# A minibinder at an acidic loop of a DUF1828 protein

An aspartate sat in a loop of the target, between a stretch of strands and a helix, with other acidic side chains close by. The target was a DUF1828 domain-containing protein from Levilactobacillus, and the binder was a 94-residue minibinder.

Target sequence: MDTEARLRSYTNWLRQQYQITHLPDSNSDEISTPFLNHLNDNIRLYVSILNNDKIQLDDDGETLTNLELSGINLSAPLPMRIIQETCQNSAITQNEDTLQVISNTTNFPVIMHQLISTILRIDDISFLKLP

Starting binder: GVIHLTPDEIAEVVREALAAGASVAVVVRKRGLDAIVRTEDEMRTYSAPPGVTPSLEVRDDGTARLTLRDADGREILVQTAPASRLRLVQNVPR

Predicted structure:
Amino acid sequence: MDTEARLRSYTNWLRQQYQITHLPDSNSDEISTPFLNHLNDNIRLYVSILNNDKIQLDDDGETLTNLELSGINLSAPLPMRIIQETCQNSAITQNEDTLQVISNTTNFPVIMHQLISTILRIDDISFLKLP
Amino acid sequence: GVIHLTPDEIAEVVREALAAGASVAVVVRKRGLDAIVRTEDEMRTYSAPPGVTPSLEVRDDGTARLTLRDADGREILVQTAPASRLRLVQNVPR
């Protein structure tokens, strides 16, 4: 098996680790990812079709809320800077507690990768030794 | 991960958790209500669809009363516990 075949095996395996749950009350889909936050819970993403082929992908405020529940002061300078710079570097928007991106539906794989990466980087604030 | 429950099921989980001495944070989000149950060794999240309305009354004696109402306004949970074991968090602007 060459490296190309190994990569295909990984991507096929990776797809099987995701679960989709339809949320009829909000007319959205929940994606449970195989990535774990600092609480050992699967990171969840939410997909909403807006209009004219626009899609919203967001975390429903879960990332920042979980950090606050773990005792992290998100208004302190270092956490605040990490959140702001990470979002800027990945084109993710913070809207209230929610980390989100709105894009054309054709860009979904890219925005999903970017949002997961952003969530994981922000969740790593849990490792910091904060006063 | 997250366990999806009906309103009645999440009320029962919260009741059992508080009776067992666990801490419970109730989080109101746009797409539903989460109950985050914490023991000394683990944390577990349960989710209910929108329409479950929590309220928390903190009392002078160090206890708090948690109420959950379903979409019809019915009280599906009324539970008192030490205030240190209960939190209510709403998704608010930063």

Every structure here was predicted, and every effect reflects a computed assessment of the interface, not a measurement.

That aspartate was the target's D60, and in the starting model the binder's R29 and R31 both formed salt bridges with it. The site extended over the target's strands at E30, R44 and Y46, its loop from L39 to N42, and its helix at T65 and L69. Each candidate was compared with the baseline, the best design up to that point.

## The binder's ends

The first candidate, N91L/V92T, left predicted affinity about the same. In the binder's C-terminal loop, N91 had only grazed the target's D60 and D97, whereas leucine settled against G61, T65 and D97. V92 had brushed the target's E96 and D97, and threonine found no lasting partner. The added packing brought no net benefit, and the pair was not kept.

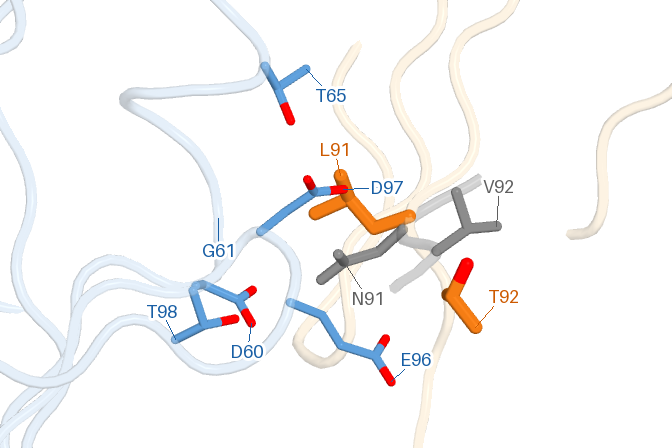
N91L/V92T near the target's G61, T65 and D97, with old side chains in gray, new ones in orange and target residues in blue. In every panel, a dashed line is a polar contact in that particular model; a bond that most other predictions lack is treated as absent in the text.

G1K, at the other end of the binder, also made no appreciable difference to the modelled interface. The glycine backbone had hydrogen-bonded to the target's N42, while lysine made only glancing contact with Q19, D41 and N42. Its positive charge found no firm partner, and the baseline stood.

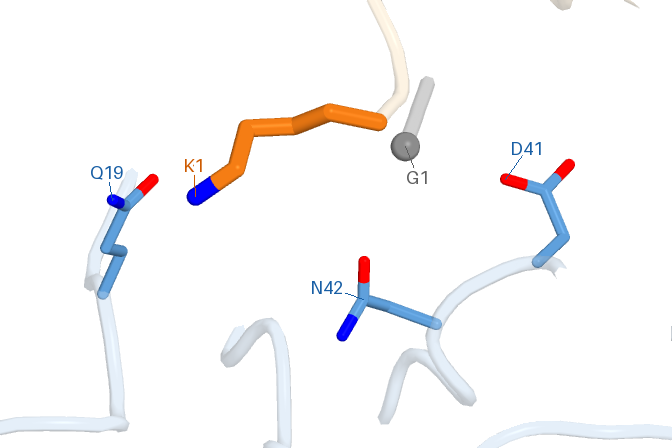
G1K beside the target's Q19, D41 and N42.

## The D60 pocket and its surroundings

With R31H/S47A, predicted binding held level. The binder's loop residue R31 had lain against the target's L23, Y46 and D60, hydrogen-bonded to S28 and S48, and formed salt bridges with D58 and D60. Histidine kept the packing and a backbone hydrogen bond to D60, and it bonded to S26 and S28, but the salt bridges were gone. Binder position 47 only skimmed the target's R44 as either serine or alanine. The pair was not adopted, though it suggested that those salt bridges were dispensable.

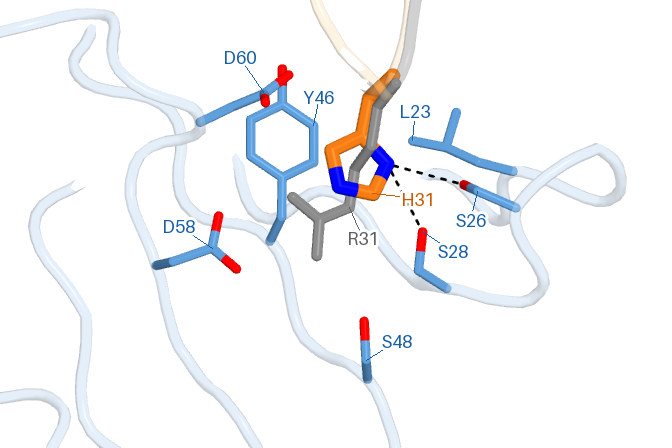
R31H among the target's L23, S26, S28, Y46, D58 and D60.

R31L lowered predicted affinity. The model could not place this binder with confidence, so there were no new contacts to read. Leucine can pack but has no side-chain hydrogen-bond donors, which plausibly made it a poor match for a pocket lined with serines and aspartates.

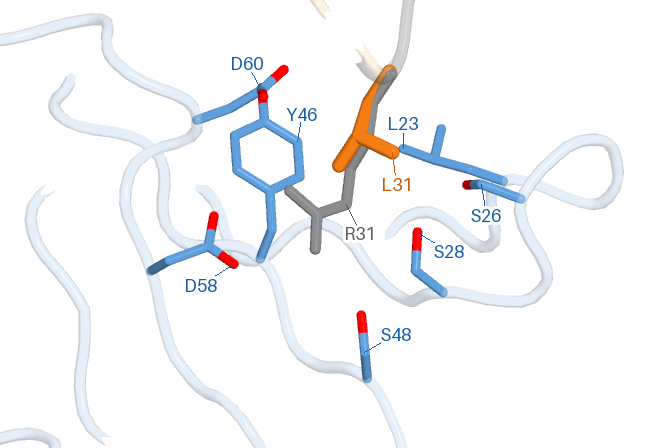
R31L with the target's L23, S28, Y46, S48, D58 and D60.

Predicted binding was weaker with V27Q. The valine, on the binder's second strand, had rested against T65 of the target helix, and the glutamine variant had no reliable docked position. A compact, strand-favoring side chain may have fitted this spot better than a longer polar one.

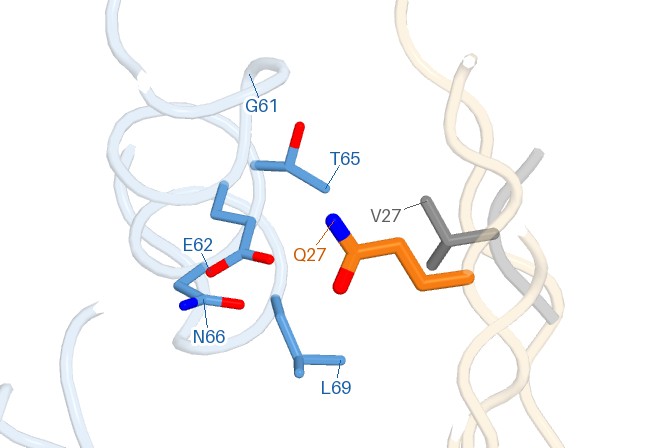
V27Q facing the target's E62, T65, N66 and L69.

R87N left the modelled interface essentially as good as before. The long arginine on the binder's eighth strand had leaned on the target's L69, which the shorter asparagine hardly reached. The binder's V89 gained contact with T65, perhaps in compensation. The change was not retained.

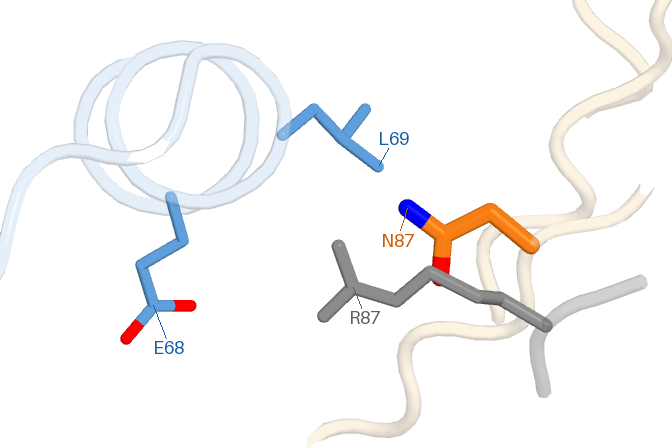
R87N beside the target's E68 and L69.

D34S had no clear effect on predicted affinity. On the binder's third strand, D34 had formed a salt bridge with the target's R44, and serine made no consistent contact. Nearby, the binder's R29 lost its salt bridge to D60 and came to lie against E62. The D34 salt bridge appeared expendable in this setting, and the starting design remained the baseline.

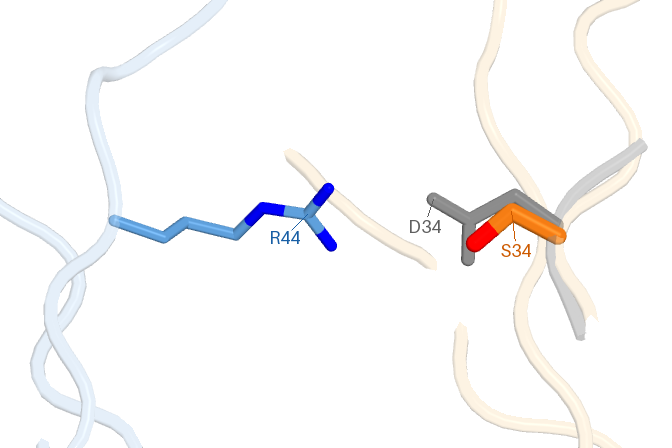
D34S opposite the target's R44.

The modelled interface deteriorated with R31M, and no trustworthy binding arrangement emerged. Methionine has much of arginine's reach and flexibility but not the polar tip that had met the target's serines and aspartates. Length alone was apparently insufficient.

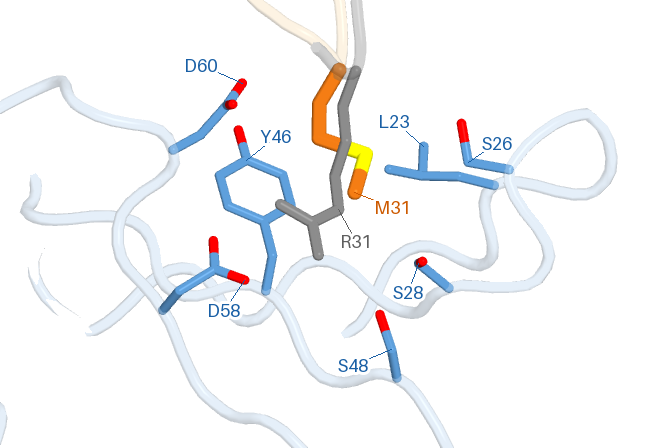
R31M with the target's L23, S28, Y46, D58 and D60.

R31Q made predicted binding far weaker, again leaving the binder's placement uncertain. Glutamine can donate hydrogen bonds, so polarity alone could not explain what this pocket accepted. Arginine and histidine both carry a broad, flat, nitrogen-rich group, and that may have let them combine packing against the target's L23 and Y46 with hydrogen bonding.

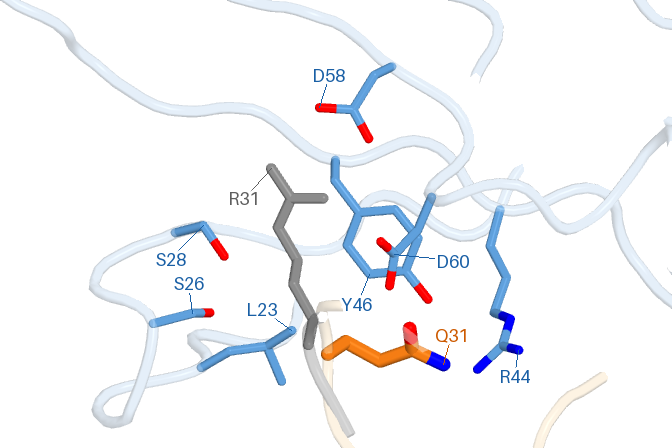
R31Q laid onto the earlier design's pose, near the target's L23, S28, Y46, D58 and D60.

## The strand at the target's E30

With H4Y, predicted affinity rose sharply. Histidine on the binder's first strand had hydrogen-bonded to the target's E30, and tyrosine kept that bond while also lying against the glutamate. The binder's G1 traded its bond to N42 for a backbone-to-backbone hydrogen bond with N40, and its V2 and A25 gained contact with the target's D41 and L69, respectively. The longer aromatic side chain may have seated the whole N-terminal segment better. This candidate became the baseline.

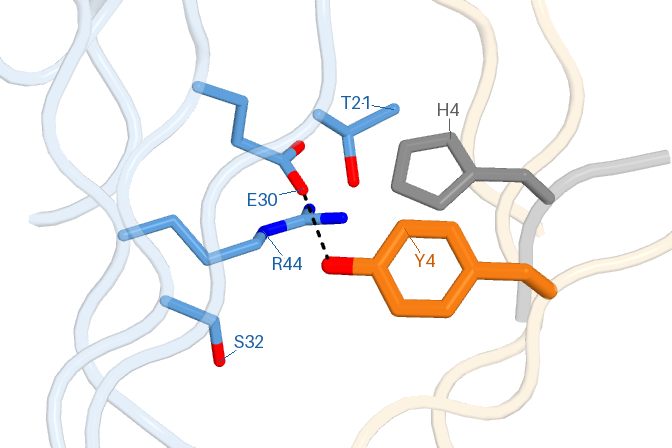
H4Y among the target's T21, E30, S32 and R44.

G1K/G32R improved the modelled interface. Lysine preserved the backbone bond to the target's N40. The binder's loop residue G32 had scarcely met D60, whereas arginine reached the target's E30 and formed a salt bridge, despite coming near the positive R44. That bridge was a plausible source of the gain, since G1K had been neutral on the earlier baseline, but G32R was never tried alone. Both changes were carried forward with H4Y.

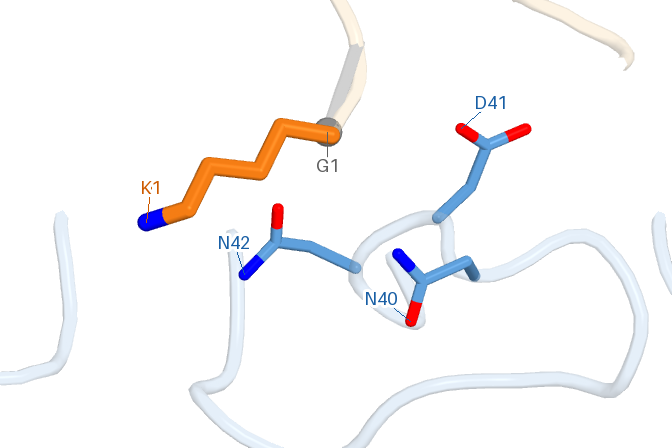
G1K beside the target's N40, D41 and N42.

## The patch around the target's D60 and E62

Predicted affinity fell steeply with R29I. The binder's loop residue R29 had stretched along the target's D60 and E62 and hydrogen-bonded to N66. Isoleucine still touched both acidic residues but lost the hydrogen bond. It also removed a positive charge from an acidic patch, which probably outweighed any relief from the repulsion between R29 and the target's R44.

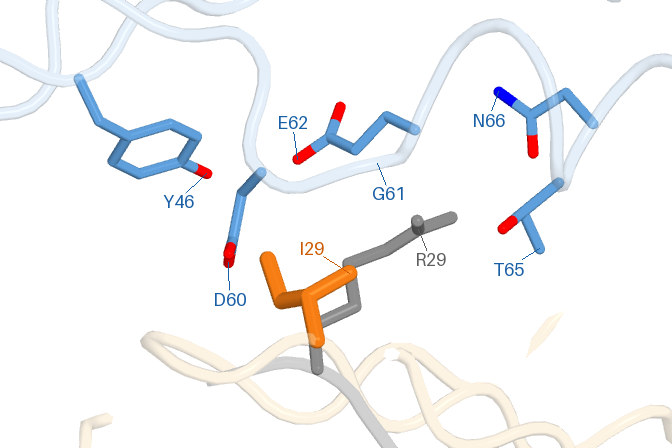
R29I near the target's D60, E62, T65 and N66.

D34Y caused a large deterioration of the modelled interface. Aspartate had paired with the target's R44 while sitting close to the like-charged E62, and tyrosine instead hydrogen-bonded to Y46 and E62. The binder's R29 shifted toward T65, and the backbone bonds from its K1 to N40 and its R31 to D60 disappeared. Because serine had been tolerated earlier without the salt bridge, the bulk of the ring was the likelier problem.

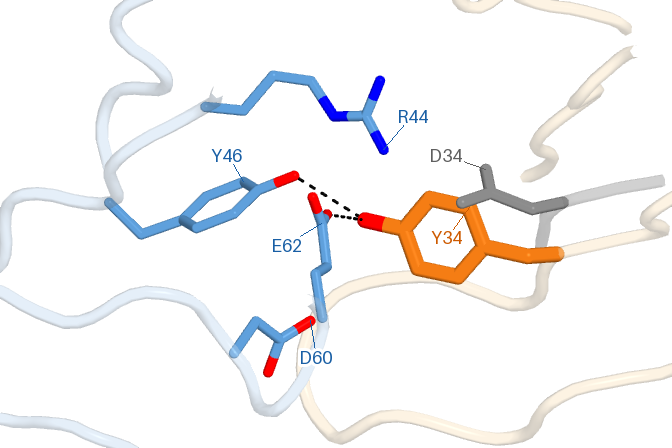
D34Y among the target's R44, Y46, D60 and E62.

For R29I/I36V, predicted binding was much weaker. Isoleucine at binder position 29 again touched the target's D60 and E62 without bonding to N66. On the third strand, valine made closer contact with the target's L69 than I36 had. This did not rescue the design, and the loss resembled that from R29I alone.

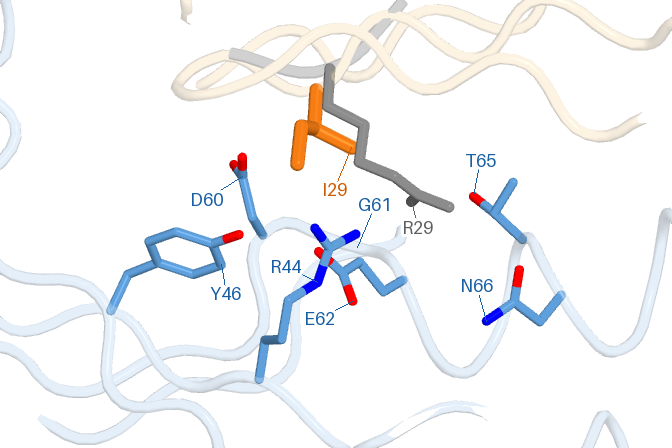
R29I with the target's R44, D60, E62 and N66.

V28E raised predicted affinity. Neither valine nor glutamate at this position on the binder's second strand had any persistent contact with the target. Elsewhere, the binder's N91 gained a hydrogen bond to the target's D97, and its Y4 stopped lying against E30, though their hydrogen bond remained. These shifts did not clearly explain the gain, which was presumably indirect. V28E joined the baseline.

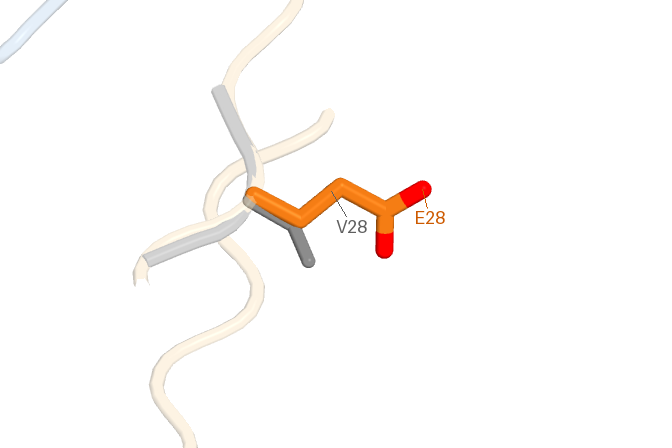
V28E, with no target residue close enough to be drawn.

The modelled interface deteriorated under K30R/D34S. Binder loop position 30 lay at the fringe of the target's S26 and D60 as either lysine or arginine. Serine at position 34 gave up the salt bridge to the target's R44, although the binder's Y4 gained a hydrogen bond to that residue. D34S had been neutral before, but the baseline now held R32 near R44, so the aspartate may have mattered more. The two changes could not be separated, and neither was kept.

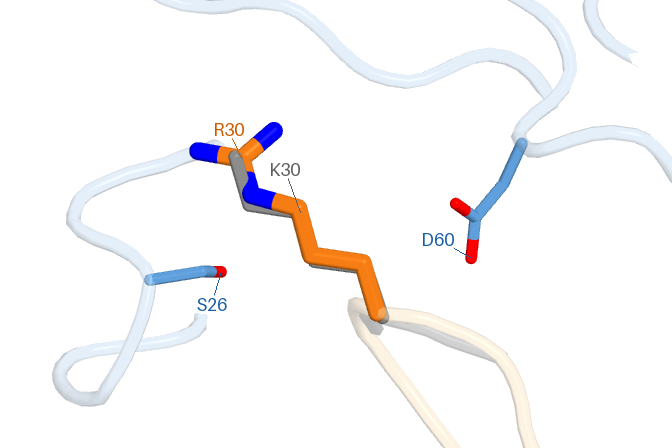
K30R beside the target's S26 and D60.

R29E sent predicted affinity far down. Glutamate touched the target's D60 and G61 and hydrogen-bonded to T65, but it set a negative charge beside D60 and lost arginine's contact with E62. Taken with the isoleucine results, this suggested that the patch needed a positive charge more than just any hydrogen bond.

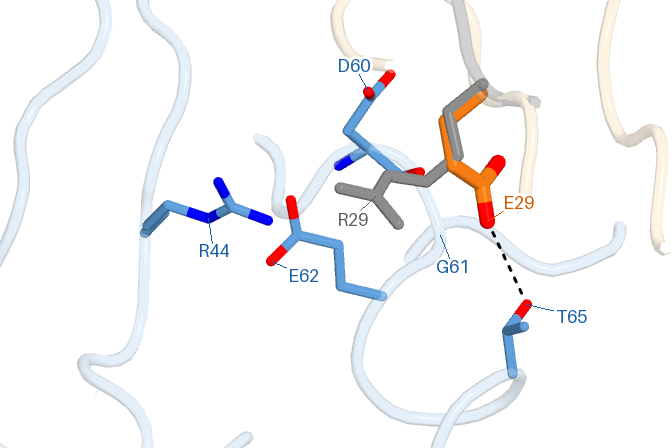
R29E near the target's D60, G61, E62 and T65.

## The whole interface

The best design carried G1K/H4Y/V28E/G32R. Its predicted binding was far stronger than that of the starting binder, and its interface was modelled with confidence.

Final binder: KVIYLTPDEIAEVVREALAAGASVAVVERKRRLDAIVRTEDEMRTYSAPPGVTPSLEVRDDGTARLTLRDADGREILVQTAPASRLRLVQNVPR

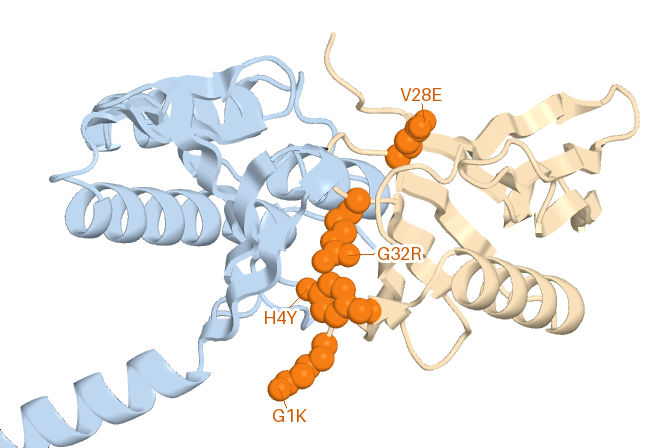
The final complex, with the target in pale blue, the binder in pale orange and the side chains that differ from the start as orange spheres.

The predictions favored arginines at binder positions 29 and 31 around the target's D60. Position 29 needed a long, positive side chain across D60 and E62, and both isoleucine and glutamate were very costly. Position 31 suited a flat, hydrogen-bonding group against the target's L23 and Y46. Histidine was tolerated there alongside S47A, whereas leucine, methionine and glutamine were disfavored.

At the target's E30, the models preferred tyrosine at binder position 4, the largest single gain, and probably arginine at 32. They favored valine over glutamine at 27, against the target's T65, and glutamate at 28 for reasons that stayed unclear. Position 34 was best kept small, preferably as an aspartate facing the target's R44. Side-chain changes at binder positions 1, 87, 91 and 92 showed little effect of their own. Above all, the predictions argued against stripping the polar, basic groups from around the target's D60 or placing a bulky ring at binder position 34.